Researcher: The target is a sulfate transporter from Virgisporangium: MKALQSTVDGELTIVTVAAQNQRLQALLTGDAAVSVDLSGVTEVDTAGLQVLLLAVREAERVGVPLQFHSPSAPVRAVLDLTGLTDEVCSPEMSQA

The starting minibinder is: SELEALSDEELAEEAKAIVEESGEDVEEALGEGMDELLAEVQDLILSRIRAMSRSKKREFLKLMKSRRPKPKGKLAEIFAAFPEIVEELARRN

Predicted complex (target, then binder):
Amino acid sequence: MKALQSTVDGELTIVTVAAQNQRLQALLTGDAAVSVDLSGVTEVDTAGLQVLLLAVREAERVGVPLQFHSPSAPVRAVLDLTGLTDEVCSPEMSQA
Amino acid sequence: SELEALSDEELAEEAKAIVEESGEDVEEALGEGMDELLAEVQDLILSRIRAMSRSKKREFLKLMKSRRPKPKGKLAEIFAAFPEIVEELARRN
């Protein structure tokens, strides 16, 4: 099964969370595994973190393999502090 | 900074408040259909915050307080009336 390739770009914050969530959730409605590049994320807050985790949990719920990868420095900072890197970015699930 | 004066419990309570307020804001922004998953996600974040060292709690709070606040009043009306501003913030650099 070929993975759908996508990105999250710009702010992933309370200001943008509705738009960013809508885009992410739309990726999970098809049959393909999904691979999402986070290198373009310029800022993230706790709302953005929740949206990332929501995508992970929804993907599990509906049975769509989802991989976030290449976290930008702002994303890494939040994931490192909270210890949630493996919850959000689990590269072992998608070896190509 | 004032965060350096806070005890571990005070830092945890501040971080908890930010996550809970943020969760309410996210629920409002996303609408129906994700309430249970969102609650699970919030519980996960809170459990990880409680596991942080005091130093990491201070760094987390400093980082979150430096972020863009939720728009209120006239600014919120502007963002709602001009979704292209939101889209620009959600675009690649």
């Amino acid at each position: 099964m070929k993975a759908l390739q996508s990105t999250v770009d710009g702010e992933l914050t309370i200001v943008t969370v509705a738009a960013q969530n809508q885009r992410l959730q739309a990726l999970l409605t098809g049959d393909a595994a999904v691979s999402v590049d986070l290198s373009g994320v310029t800022e993230v807050d706790t709302a953005g973190l929740q949206v990332l985790l929501l995508a992970v949990r929804e993907a599990e719920r509906v049975g769509v393999p989802l991989q976030f990868h290449s976290p930008s420095a702002p994303v890494r900072a939040v994931l490192d502090l909270t210890g949630l890197t493996d919850e959000v970015c689990s590269p072992e699930m998608s070896q190509a | 900074s004032e965060l350096e004066a806070l005890s571990d419990e005070e830092l945890a309570e501040e971080a908890k408040a930010i996550v809970e307020e943020s969760g309410e804001d996210v629920e409002e922004a996303l609408g129906e259909g994700m309430d249970e998953l969102l609650a699970e996600v919030q519980d996960l974040i809170l459990s990880r915050i409680r596991a942080m060292s005091r130093s990491k709690k201070r760094e987390f709070l400093k980082l979150m307080k430096s972020r863009r606040p939720k728009p209120k009043g006239k600014l919120a009306e502007i963002f709602a009336a001009f979704p292209e501003i939101v889209e620009e913030l959600a675009r690649r650099n």

Modeller: All structures and binding outcomes here are computed predictions, not measurements.

Researcher: Do the binder changes L37M, M64L and R91I improve or worsen binding? Leu37 meets target Leu54, Arg57 and Glu58, Met64 meets Asp45 and Thr46, and Arg91 grazes Asp9 and Gly10.

Modeller: They greatly worsen predicted binding. Met37 adds target Arg61, Leu64 keeps the same partners, and Ile91 has no lasting contact. Binder Val86 loses target Thr16, but these differences hardly explain the drop.

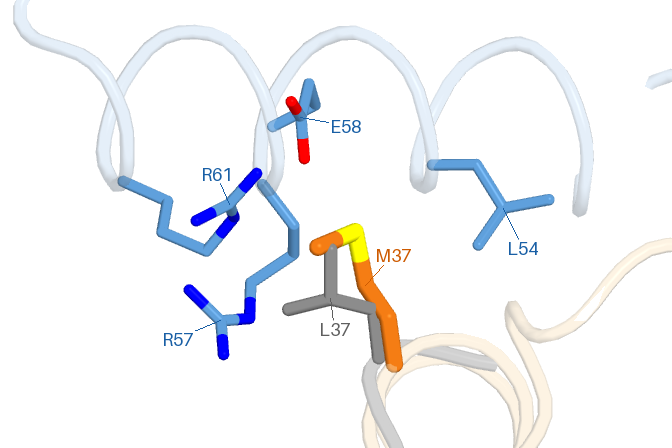
L37M with target Leu54, Arg57, Glu58 and Arg61; old side chains are gray, new ones orange and target residues blue. Dashes in these pictures mark polar contacts in a single prediction; only those that persist from model to model count as bonds in the text.

Researcher: Is F60Y worth synthesizing for tighter binding? Phe60, in helix 3, rests against target Thr46 and Thr82.

Modeller: Likely yes: predicted binding improves, making this the best design so far. Tyr60 keeps target Thr82 and hydrogen-bonds to Thr46, so its added hydroxyl probably suits that polar neighbour.

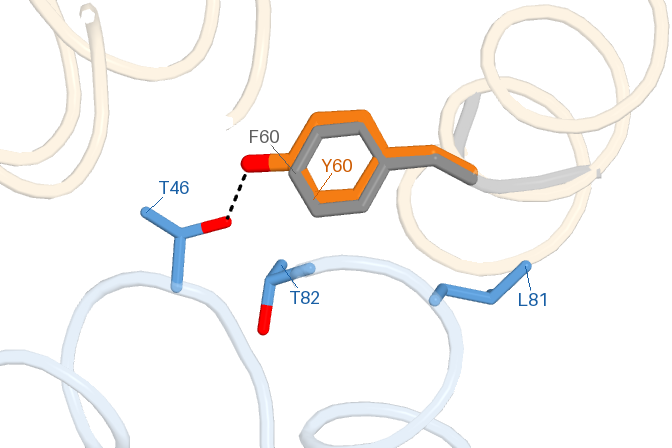
F60Y with target Thr46, Leu81 and Thr82.

Researcher: Would adding L46I, E59A and P83M make it a poorer binder? Of the old residues, only Glu59 touches the target, at Leu81.

Modeller: No, a better one in the prediction, so all three join F60Y in the best design so far. The pose shifts: Met83 in helix 4 reaches target Ile14, Asp45, Thr46 and Ala47, Ala59 keeps Leu81, and Ile46 stays uninvolved. Binder Arg48 gains a hydrogen bond to target Thr82's backbone, while binder Ser22 loses contacts. The new packing may help, though no change is isolated.

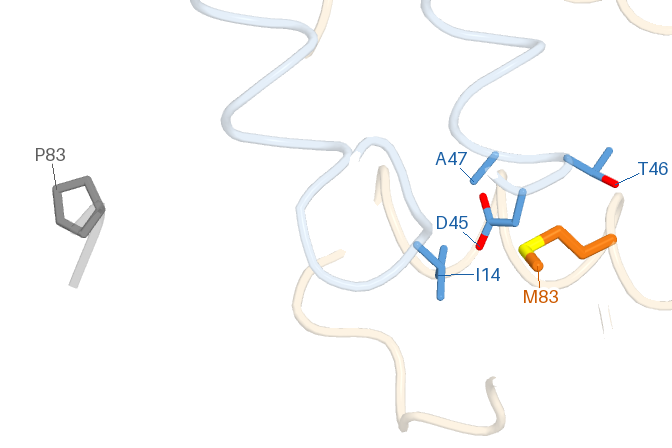
P83M with target Ile14, Asp45, Thr46 and Ala47, the old binder overlaid on the new pose.

Researcher: Would L30Y be an upgrade? Leu30, in helix 1, skims target Asn21 and Leu54.

Modeller: No, the prediction is a wash. Tyr30 finds no stable partner, suggesting a peripheral position.

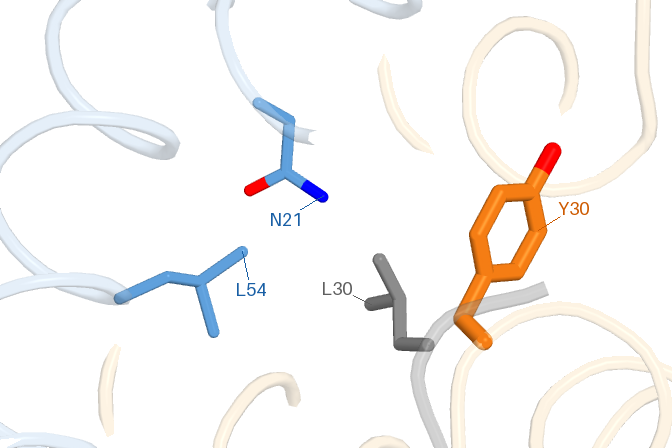
L30Y with target Asn21 and Leu54.

Researcher: Would binding strengthen with E40D? Glu40, in helix 2, forms a salt bridge with target Arg57.

Modeller: No, modelled binding stays about the same. The shorter Asp40 hardly reaches that arginine, so the bridge seems dispensable.

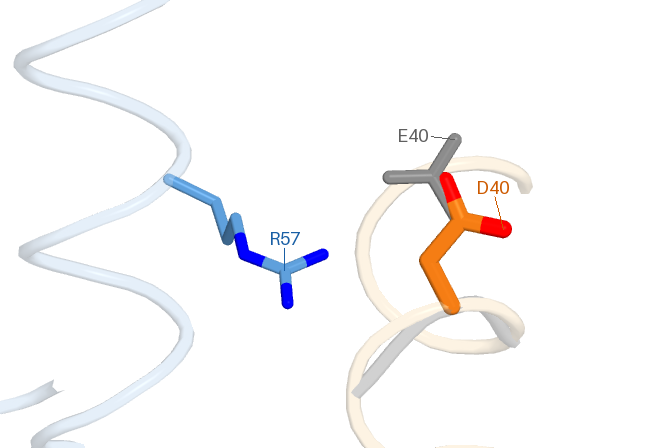
E40D with target Arg57.

Researcher: Do Q42K, L44E and L75A improve or worsen binding? Gln42 hydrogen-bonds to target Gln50, Leu44 meets Leu53 and Leu84, and Leu75 grazes Asn21.

Modeller: They sharply worsen predicted binding, and the pose shifts. Lys42 and Ala75 lack steady contacts, while Glu44 pairs with target Arg57 but sits near the like-charged Glu87. Putting charge into a hydrophobic patch may contribute.

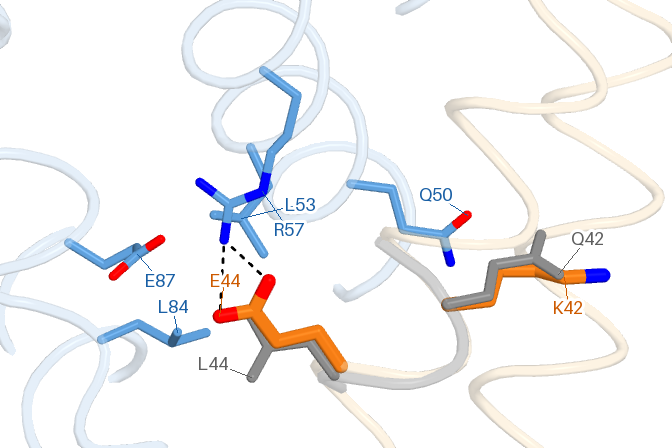
L44E and Q42K with target Gln50, Leu53, Arg57, Leu84 and Glu87.

Researcher: Is the I45T mutant worth making? Ile45, in helix 2, lies against target Leu49, Gln50 and Leu53.

Modeller: Probably not; computed binding looks unchanged. Thr45 hydrogen-bonds to target Gln50 in place of binder Gln42, perhaps offsetting the lost packing.

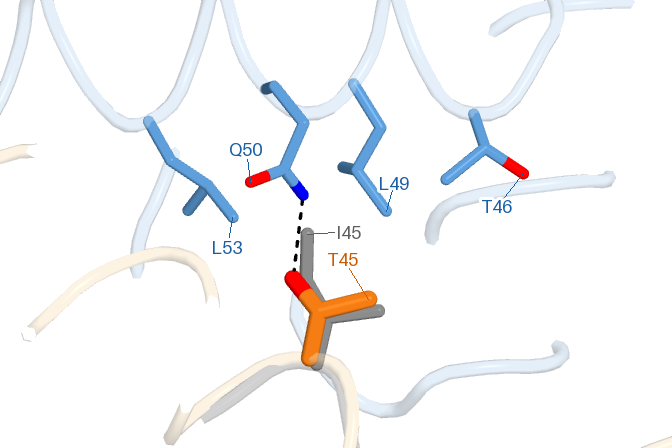
I45T with target Thr46, Leu49, Gln50 and Leu53.

Researcher: Would R48Y make a poorer binder? Arg48, in helix 2, hydrogen-bonds to the backbone of target Thr82 and Gly83, touches Leu84 and forms a salt bridge with Glu87.

Modeller: Yes, a far poorer one is predicted. Tyr48 touches target Gly83 and Leu84 and hydrogen-bonds to Glu87, but the backbone bonds and salt bridge disappear. Tyrosine probably cannot replace arginine's several hydrogen-bond donors.

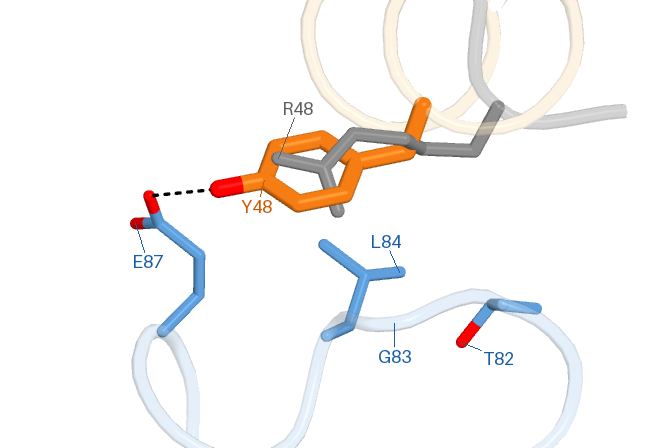
R48Y with target Thr82, Gly83, Leu84 and Glu87.

Researcher: Would L75K, M83H and R92D be an upgrade? Leu75 brushes target Asn21, Met83 covers Ile14 and Asp45 through Ala47, and Arg92 has no regular partner.

Modeller: No, a large predicted downgrade. None of the replacements holds a contact, the pose shifts, and binder Arg48 loses target Thr82. Losing Met83's packing may contribute, but the changes cannot be separated.

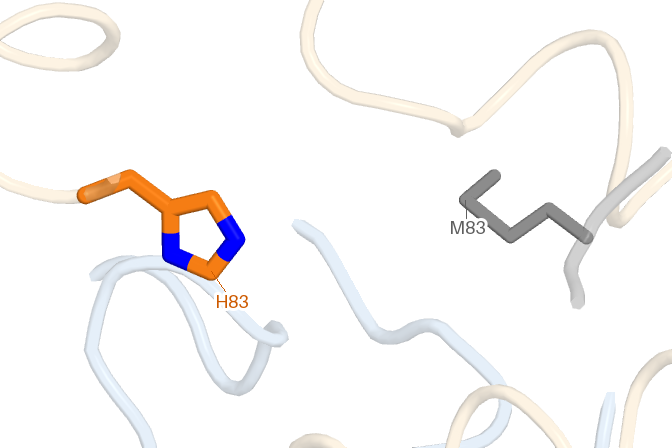
M83H, the old binder overlaid on the new pose, with no target residue near enough to draw.

Researcher: Would binding strengthen with M52Q, Y60W and F82Q? Met52 and Tyr60 touch target Leu81 and Thr82, Tyr60 also bonds to Thr46, and Phe82 meets Thr46 and Gln50.

Modeller: No, it is expected to weaken. Trp60 touches target Thr46, Val78 and Thr82 without the hydrogen bond, Gln52 keeps only Leu81, and Gln82 just grazes Gln50. Both the missing bond and thinner packing could matter.

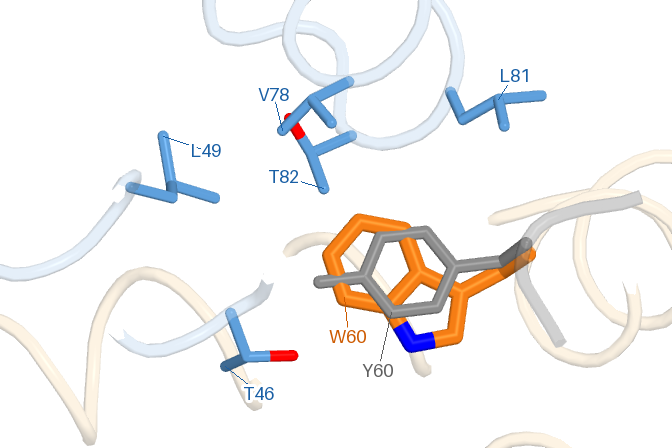
Y60W with target Thr46, Leu49, Val78, Leu81 and Thr82.

Researcher: Does V41Y improve or worsen binding? Val41, in helix 2, nestles against target Gln50, Leu53 and Leu54.

Modeller: It worsens predicted binding. Tyr41 keeps those partners and hydrogen-bonds to Gln50, but binder Ile45, Arg48 and Tyr60 lose contacts. The bulky ring probably disturbs the surrounding fit.

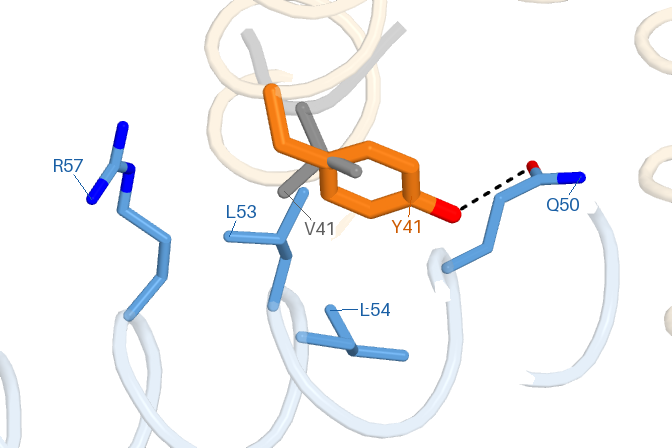
V41Y with target Gln50, Leu53, Leu54 and Arg57.

Researcher: Is A80W worth synthesizing? Ala80, in helix 4, touches target Ile14.

Modeller: Probably not; modelled binding looks unchanged. Trp80 still meets only target Ile14, so its extra bulk apparently adds little.

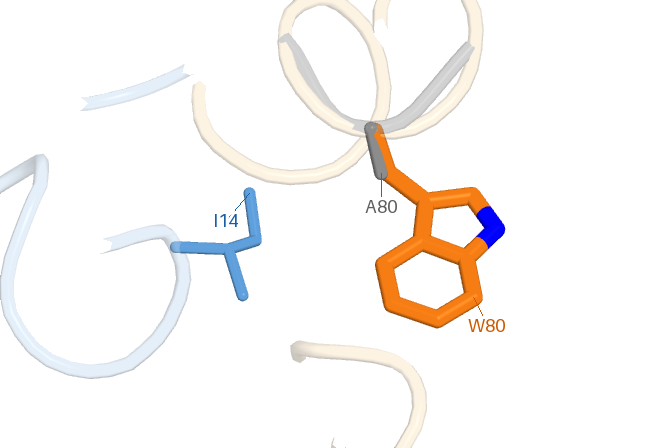
A80W with target Ile14.

Researcher: Would M34K, D35K and R67K make a poorer binder? Met34 skims target Gln25, Leu54 and Glu58; the other two lack steady contacts.

Modeller: No, it is predicted to be about as good. Lys34 hydrogen-bonds to target Gln25 and forms a salt bridge with Glu58, while Lys35 and Lys67 stay unengaged. The new polar pairs may only repay the cost of shedding water.

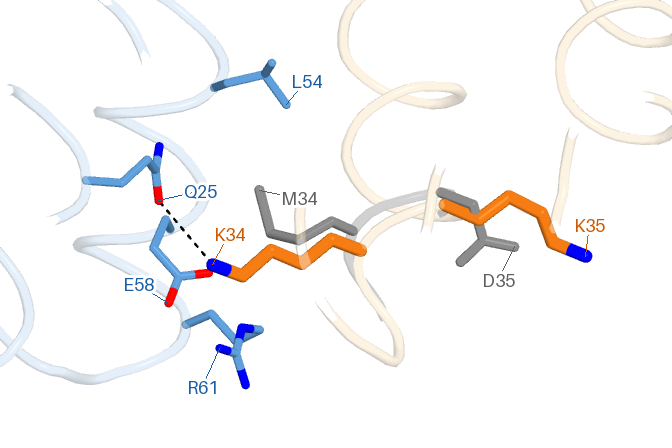
M34K and D35K with target Gln25, Leu54, Glu58 and Arg61.

Researcher: Would A59F be an upgrade? Ala59, in helix 3, touches target Leu81.

Modeller: No, computed binding is much the same. Phe59 meets that leucine too, suggesting size matters little here. Binder Arg48 loses its salt bridge with target Glu87 at no evident cost.

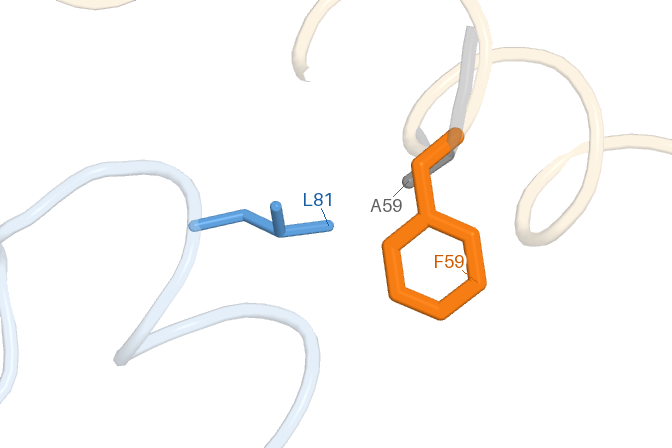
A59F with target Leu81.

Researcher: Would binding strengthen with M34H, V41Q and Y60F? Met34 brushes target Gln25, Leu54 and Glu58, Val41 meets Gln50, Leu53 and Leu54, and Tyr60 bonds to Thr46.

Modeller: No, predicted binding weakens greatly. His34 rests on target Leu54, Gln41 loses that leucine, and Phe60 cannot make the hydrogen bond. Undoing F60Y probably hurts, and a polar residue at binder position 41 may add to it.

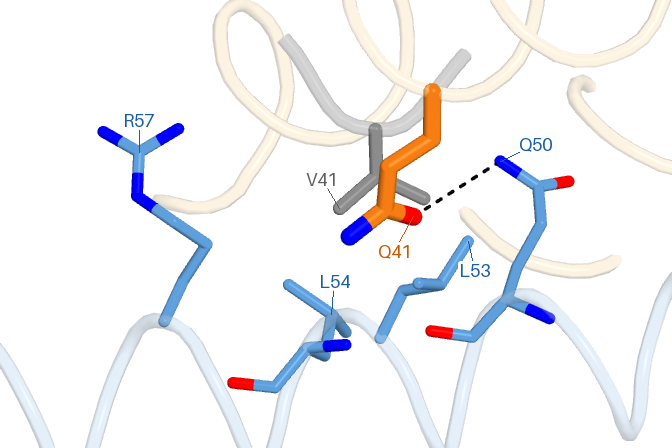
V41Q with target Gln50, Leu53, Leu54 and Arg57.

Researcher: Do A76R, F79Y and E87D improve or worsen binding? In helix 4, Ala76 grazes target Ile14 and Val17, Phe79 contacts Val17, Ala47, Gln50 and Leu54, and binder Glu87 has no steady partner.

Modeller: They worsen modelled binding severely. None of the new residues holds onto the target. That largely hydrophobic surface may accommodate a hydroxyl or a charge poorly, though neither is isolated.

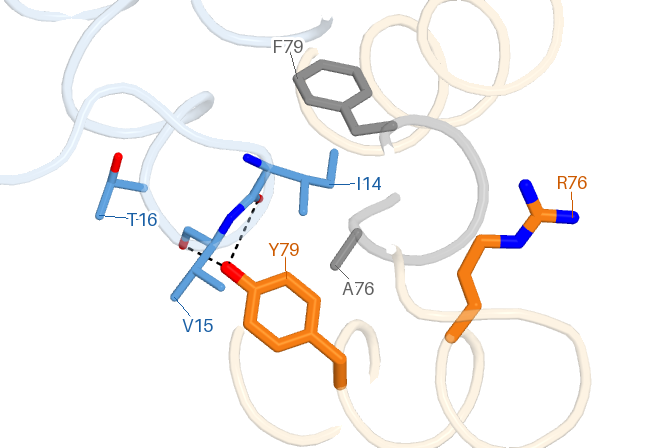
F79Y and A76R with target Ile14, Val15 and Thr16, the old binder overlaid on the new pose.

Researcher: Is the mutant with K65A, R67K and M83Q worth making? Only Met83 engages the target, at Ile14 and Asp45 through Ala47.

Modeller: Probably not; predicted binding looks unchanged. Ala65 stays uninvolved and Gln83 merely brushes target Asp45, but Lys67 forms a salt bridge with target Glu43, bonds to Val44's backbone and touches Asp45. Either this compensates, or Met83 matters less than its contacts suggest.

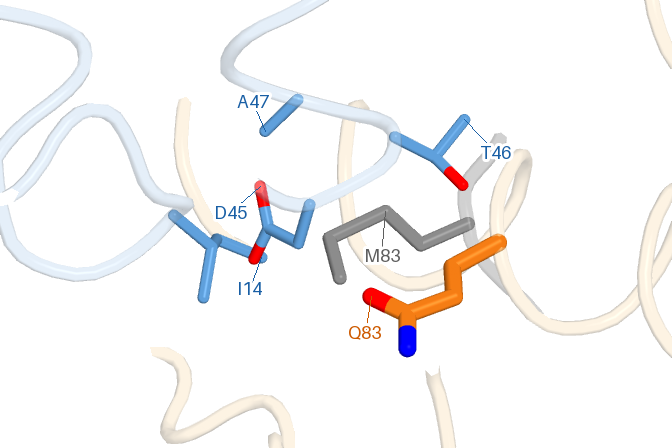
M83Q with target Ile14, Asp45, Thr46 and Ala47.

Researcher: Would M64W, P69M and M83V make a poorer binder? Met64 touches target Asp45, the loop residue Pro69 touches Val15, and Met83 covers the patch just described.

Modeller: Yes, much poorer by prediction. Trp64 spreads over target Val44, Asp45, Thr46 and Val78, but Met69 and Val83 lack lasting contacts. The pose shifts and binder Arg48 loses target Thr82, so the losses plausibly outweigh tryptophan's gains.

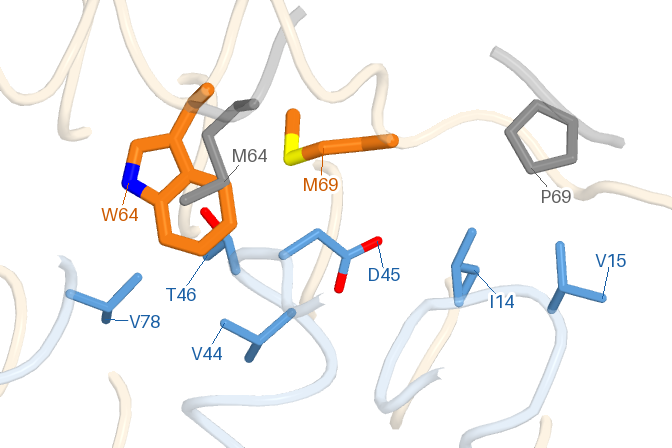
M64W and P69M with target Ile14, Val15, Val44, Asp45, Thr46 and Val78.

Researcher: Would L37F, L63D and A80I be an upgrade? Leu37 meets target Arg57, Glu58 and Arg61, Leu63 meets Ala77, Val78 and Leu81, and Ala80 meets Ile14.

Modeller: No, a predicted wash. Phe37 and Ile80 keep the same partners, while Asp63 only skims target Val44, Ala77 and Leu81. The contacts don't explain why the lost packing is tolerated.

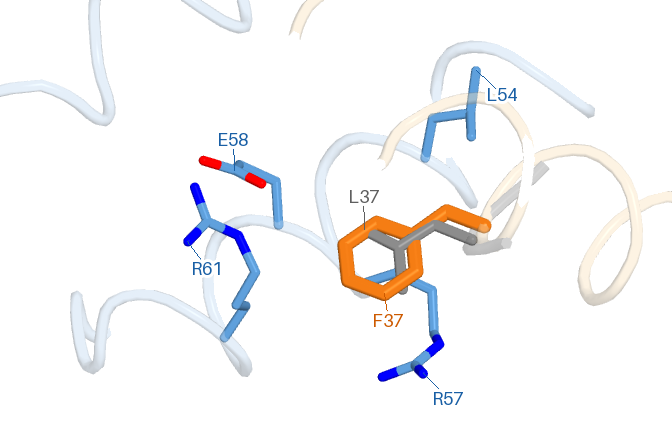
L37F with target Leu54, Arg57, Glu58 and Arg61.

Researcher: Which design is best overall?

Modeller: The one carrying L46I, E59A, F60Y and P83M, with a confidently modelled interface and far better predicted binding than the start: SELEALSDEELAEEAKAIVEESGEDVEEALGEGMDELLAEVQDLIISRIRAMSRSKKRAYLKLMKSRRPKPKGKLAEIFAAFMEIVEELARRN

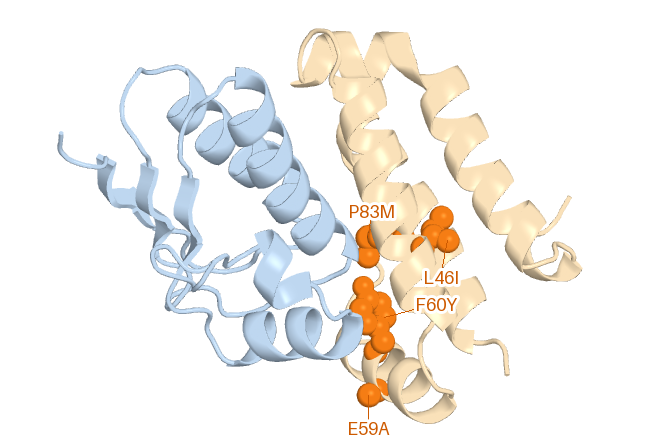
The final complex, with the target pale blue, the binder pale orange and side chains differing from the start as orange spheres.

Researcher: What does this target want from a binder?

Modeller: The predictions most clearly favor arginine at binder position 48, bonding to the backbone of target Thr82 and Gly83; tyrosine at 60, bonding to target Thr46; and a compact hydrophobic residue at 41, against target Leu53 and Leu54.

Less certainly, since the evidence comes from combined changes, they favor hydrophobic packing by binder Leu44, Phe79, Phe82 and Met83, although Gln83 is tolerated alongside Ala65 and Lys67.

They argue against tyrosine at binder positions 41 or 48, and probably against charge at 44. Extra bulk at 30, 59 or 80 brings no predicted gain, so preserving the central fit seems more useful than enlarging side chains around it.